# Mutations in a minibinder against a phospholipase A2-like protein

The target is a phospholipase A2-like protein from Bacillaceae.

Target sequence: MIASSSYQINFEGKLTNVKAVTLLNSEKTLSISYIKVDDFEHVHESFTGKVVEGQVFKGFKVKSGEVLPTFIKEYNGELEMEPKLSDLPINPNYSPDKTIKDQALDWIDGTFCLENEDAGKTYRHCGPGCGDYGSLGGGTPINNLDNCCRAHDRCWHIFGEGDKCCDKELADCIDPYQNQDYWTWLQINTYFEPRGWLC

Starting binder sequence: RERGPMSMRAIKELALAMAPIIRAIVNGLPFSLRRVVRAARRRLAALGFTEDEIEDVVDEIRLGYRLVHITFLGPPDDQ

All structures and outcomes described here are computed predictions, with no experimental confirmation.

## L14->E, A15->M, L16->F and I22->M

When L14->E, A15->M, L16->F and I22->M are introduced into the starting binder, predicted binding is greatly weakened. All four lie in helix 1. Originally, A15 rests on target F60, L16 on target G65, E66 and V67, and I22 on target L23, Y34 and F47, while L14 grazes target L30 and I32. Added charge or bulk may disturb this largely nonpolar surface, but the variant cannot be placed reliably. The starting binder remains the working design.

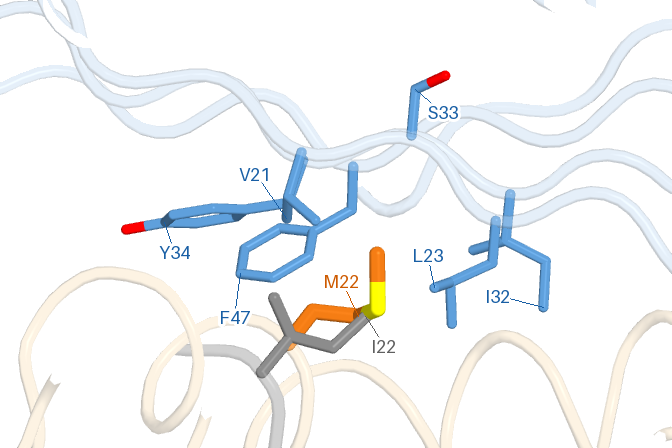
I22->M is shown with the old side chain in gray, the new one in orange, and target residues including L23, Y34 and F47 in blue. In every panel, a dashed line is a polar contact in that particular model; the discussion ignores those that don't recur across predictions.

## K12->R, L14->R, L16->A and V68->I

The variant with K12->R, L14->R, L16->A and V68->I, modelled with the target, seems a much weaker binder and is dropped. Its position is uncertain. Alanine probably gives up much of L16's packing, and R14 would bring charge toward target L30 and I32. The mutations at K12, beside target V67, and helix 3 residue V68, against target I2 and L23, are chemically milder.

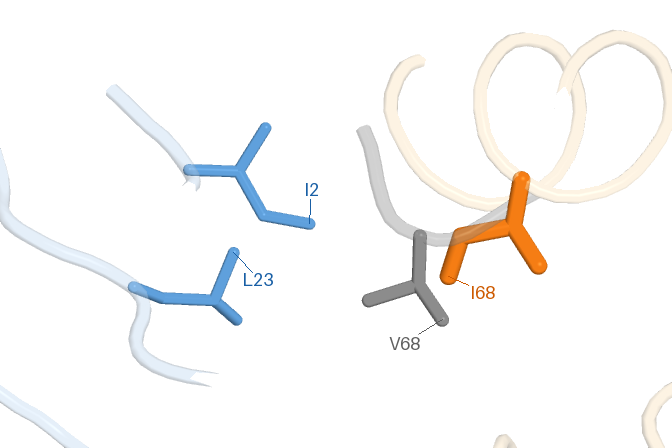
V68->I is overlaid on the earlier pose, beside target I2 and L23.

## L14->F, A15->I, L16->D and R23->A

Incorporating L14->F, A15->I, L16->D and R23->A is predicted to reduce affinity, so the working design stands. No dependable complex emerges. Alanine cannot keep R23's salt bridge to target E45, and D16 would place a negative charge near target E66. Positions 14 and 15 stay hydrophobic but need more room.

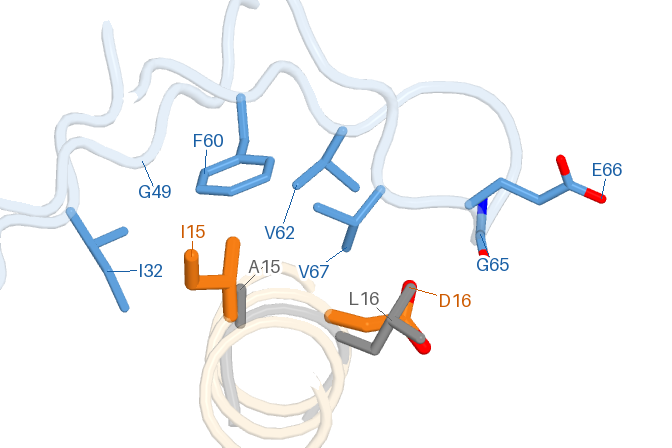
A15->I and L16->D appear with target F60, G65, E66 and V67.

## A19->T, R23->M, V68->A and F72->H

When A19->T, R23->M, V68->A and F72->H enter the working design, modelled binding is much weaker, and they are discarded. The new contacts are unresolved. Methionine lacks the charge to pair with target E45, and T19 adds a polar, branched group where alanine meets target F47. In helix 3, the replacements offer less hydrophobic surface than V68 presents to target I2 and L23, or F72 to target S4 and V21.

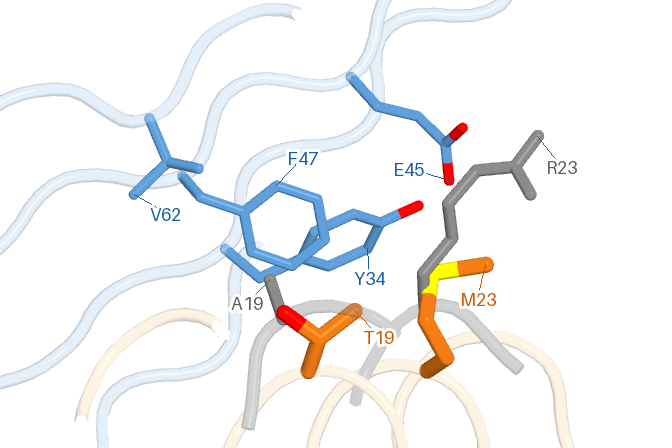
R23->M and A19->T are shown with target Y34, E45, F47 and V62.

## M6->Q, K12->P and A15->T

Modelled in complex, the M6->Q, K12->P and A15->T variant appears to bind far more weakly and is set aside. Binder loop residue M6 has no persistent contact to lose. Proline may distort helix 1 where K12 meets target V67, and threonine may crowd target F60, although no clear binding mode confirms either explanation.

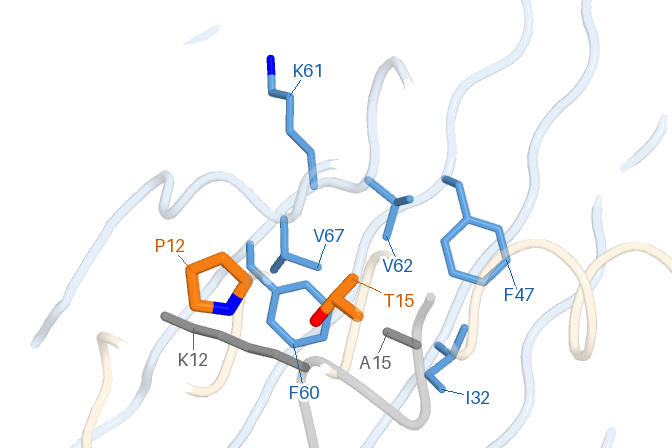
A15->T and K12->P are superimposed on the earlier pose, near target F47, F60 and V67.

## K12->R, L16->Q and G64->D

Incorporating K12->R, L16->Q and G64->D is expected to cut affinity sharply, and none is kept. The variant has no well-defined placement. Binder G64, in helix 3, just reaches target L23, so aspartate could press a charge against that leucine. Near target V67, R12 preserves the positive charge, while Q16 replaces a hydrophobic side chain with a polar one.

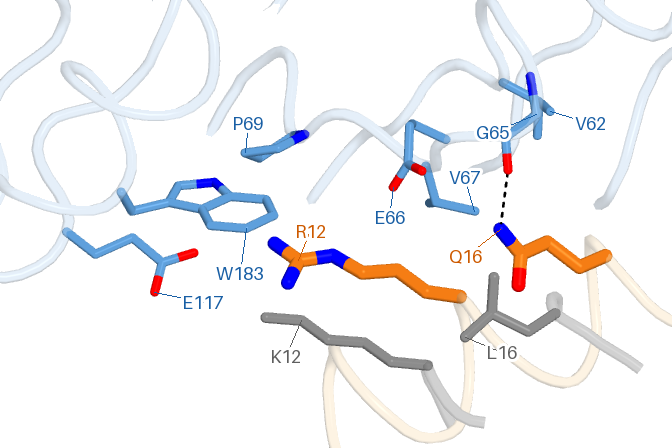
L16->Q and K12->R appear with target V62, G65, E66 and V67.

## K12->V, M18->D and I22->W

When K12->V, M18->D and I22->W are introduced, predicted binding falls steeply, leaving the working design unchanged. With no trustworthy pose, the old contacts are the only guide. M18 lightly touches target L23 and F47, unpromising neighbors for aspartate. Tryptophan may overfill the space I22 occupies among target L23, Y34 and F47, and V12 has less reach toward target V67.

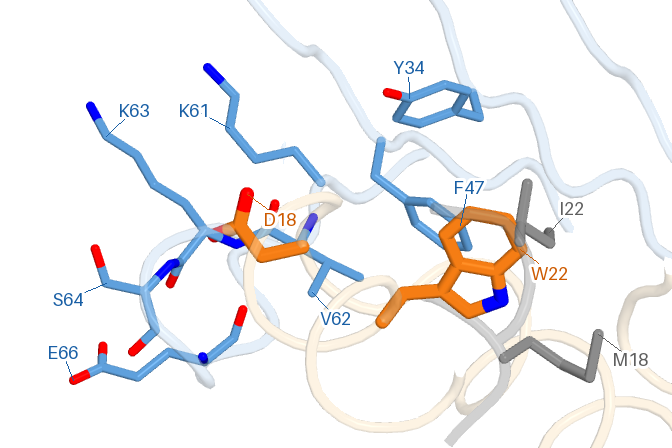
I22->W and M18->D are laid onto the earlier pose, with target residues including Y34 and F47.

## M8->Q, L16->K, T71->D and F72->G

The modelled M8->Q, L16->K, T71->D and F72->G variant is seemingly a far weaker binder and is not retained. Its orientation is undetermined, but each mutation alters a packing residue. Polar or charged groups replace M8 against target V51, L16 against target V67 and T71 against target I2. Glycine removes the ring that covers target S4 and V21.

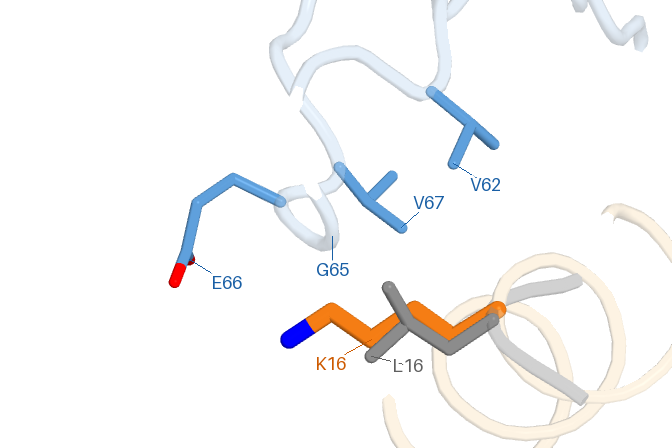
L16->K is shown with target V62, G65, E66 and V67.

## A19->R, I22->T, R23->I and N27->Q

Incorporating A19->R, I22->T, R23->I and N27->Q greatly reduces computed affinity, and the design is dropped. It cannot be positioned with confidence. Arginine may be too large for A19's place on target F47, T22 is less hydrophobic, and I23 cannot form a salt bridge with target E45. The longer Q27 could also misalign the hydrogen bonds to target Y34 and K36.

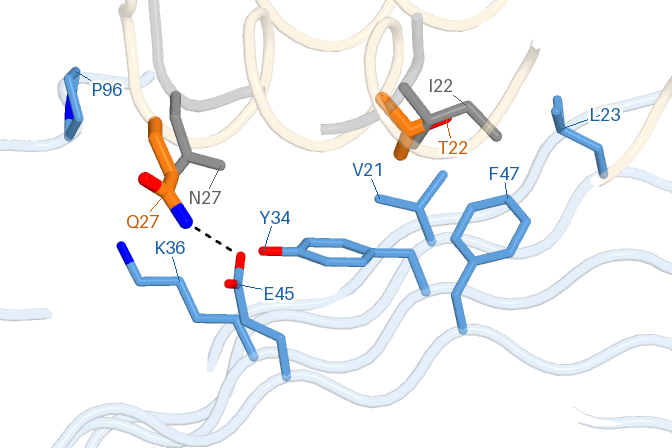
N27->Q and I22->T appear with target L23, Y34, K36 and F47.

## P5->K, I11->Q and K12->F

When P5->K, I11->Q and K12->F are introduced, predicted binding improves, and this becomes the working design. Whereas K12 contacts only target V67, F12 spans target V51, F60 and V67, a hydrophobic cluster suited to an aromatic ring. Q11 gives up isoleucine's contact with target F60, keeps those with target L30 and V51, and adds a hydrogen bond to target T29.

In the binder loop, K5 only brushes target E27. The unchanged binder M8 gains packing against target E53 and K58, and its backbone hydrogen-bonds to that glutamate. The mutations arrive together, so their contributions cannot be separated.

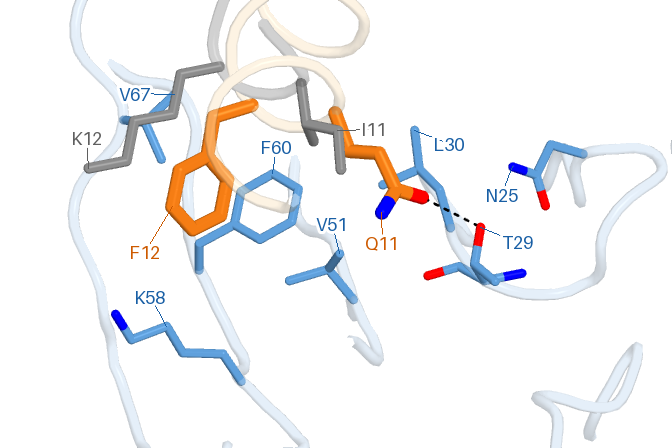
I11->Q and K12->F are shown with target T29, L30, V51, F60 and V67.

## E2->R, A10->L, M18->F and V36->F

The variant with E2->R, A10->L, M18->F and V36->F, modelled with the target, seems a much stronger binder and becomes the working design. Beforehand, M18 lies against target I32. F18 covers target L23, L30 and I32, plausibly filling this nonpolar patch more completely.

Binder A15 also gains contact with target L30, while binder Q11 and E60 form hydrogen bonds to the target backbone at V52 and S26, respectively. Q11 loses its packing with target L30, as does I22 with target F47. Positions 2, 10 and 36 make no lasting contact before or after, but indirect effects are possible, so F18 cannot take sole credit.

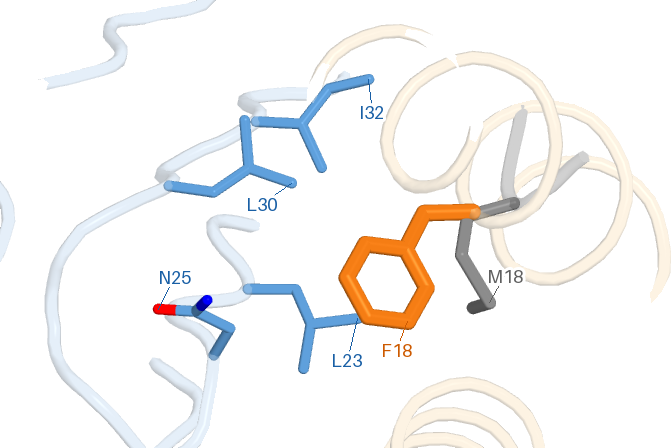
M18->F appears with target L23, N25, L30 and I32.

## A15->V, E60->D, L63->D and L67->I

Incorporating A15->V, E60->D, L63->D and L67->I is predicted to lower affinity severely, and none is carried forward. The bound geometry is unclear. Valine may not fit where A15 meets target L30 and F60, and the shorter D60 may miss the hydrogen bonds to target S26. D63 adds another negative charge near that serine, while I67 reshapes a side chain resting on target M1 and L23.

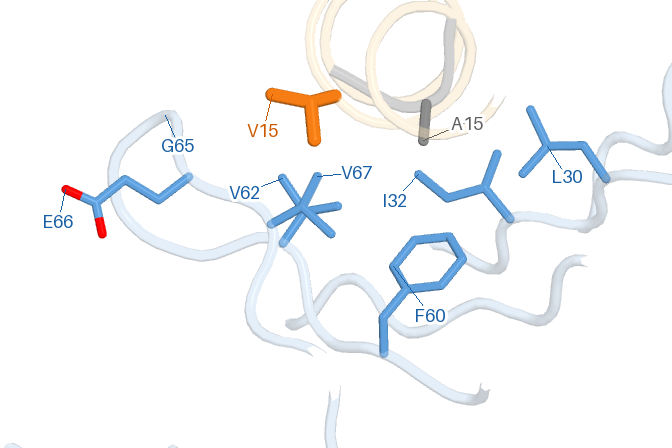
A15->V is overlaid on the earlier pose, near target L30, I32 and F60.

## Q11->F, F12->E, D52->N and L67->E

When Q11->F, F12->E, D52->N and L67->E enter the working design, predicted binding weakens, and they are discarded. F11 lies against target T29, L30, V51 and E53 but forfeits the hydrogen bonds to target T29 and V52. E12 gains a salt bridge with target K58 and still touches target V67, yet loses target V51 and F60. E67 keeps leucine's contacts, adding target I2 and a hydrogen bond to the backbone of target M1. Binder position 52 stays out of steady contact.

Elsewhere, M8 loses packing with target E53, A15 loses target L30, and E60 loses its bond to the backbone of target S26. The new interactions apparently do not make up for these losses.

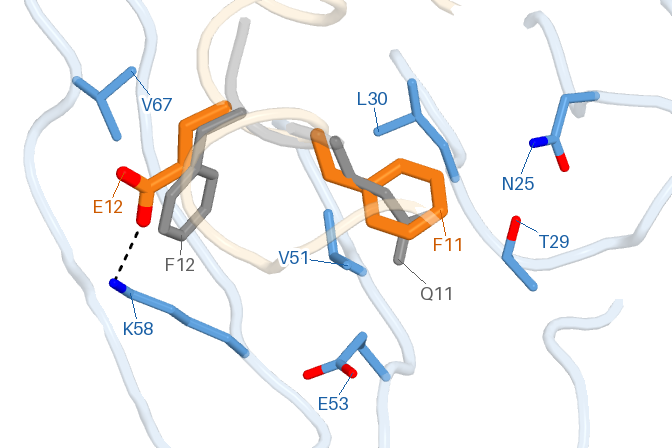
Q11->F and F12->E are shown with target T29, V51, E53, K58 and V67.

## Q11->V, L14->H, E60->T and T71->Y

Modelled in complex, the Q11->V, L14->H, E60->T and T71->Y variant looks far weaker as a binder and is set aside. Its contacts cannot be assigned. Valine cannot make Q11's side-chain hydrogen bonds, and T60 may fall short of target S26. Histidine adds polarity where L14 now rests on target L30, and Y71 may crowd target I2.

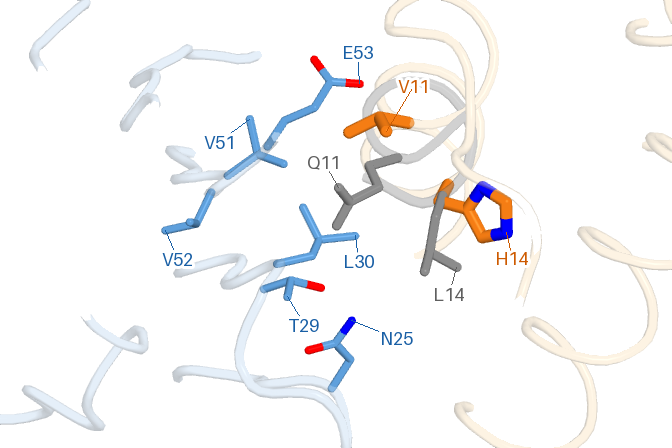
Q11->V and L14->H appear with target T29, L30, V51 and V52.

## L14->H, V26->L, E60->S and T71->L

Incorporating L14->H, V26->L, E60->S and T71->L is expected to reduce affinity greatly, so the working design stands. No reliable complex is obtained. H14 and a shortened residue 60 again put contacts with target L30 and S26 at risk. The larger leucines may fit poorly where V26 meets target K19 and Y34, and where T71 meets target I2.

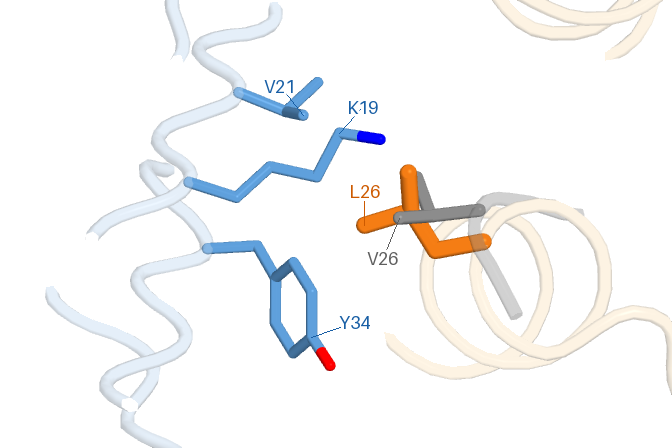
V26->L is superimposed on the earlier pose, beside target K19, V21 and Y34.

## The resulting design and what the predictions favor

The best design carries E2->R, P5->K, A10->L, I11->Q, K12->F, M18->F and V36->F. It is predicted to bind far better than the starting binder, through a confidently modelled interface.

Final binder sequence: RRRGKMSMRLQFELALAFAPIIRAIVNGLPFSLRRFVRAARRRLAALGFTEDEIEDVVDEIRLGYRLVHITFLGPPDDQ

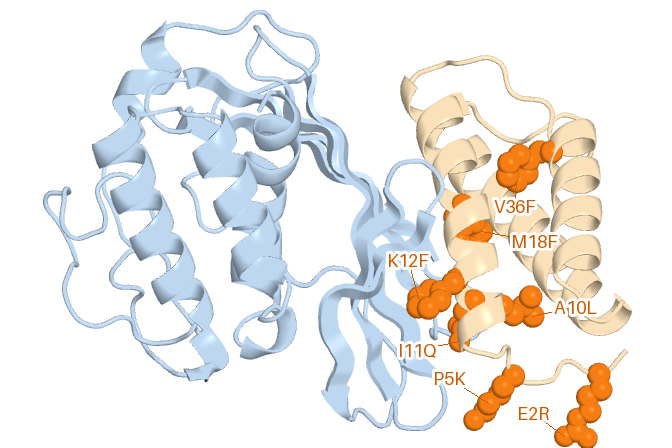
The final complex shows the target in pale blue, the binder in pale orange, and side chains that differ from the start as orange spheres.

The predictions favor hydrophobic side chains on helices 1 and 3 laid across the target's strands. In the best design, aromatic F12 covers target V51, F60 and V67, and F18 covers target L23, L30 and I32. Binder M8, L14, L16, I22, V26, L67, V68, T71 and F72 extend the packing, while small alanines at 15 and 19 face target F60 and F47. Polar partners complete the interface: Q11 with target T29 and the V52 backbone, R23 with target E45, N27 with target Y34 and K36, and E60 with target S26.

The predictions disfavor designs that put charge on the packing face, enlarge binder positions 15 or 19, place proline in helix 1, shorten E60, or remove the polar groups of Q11 or R23. Every design combines several mutations, so each preference at a single position remains an inference.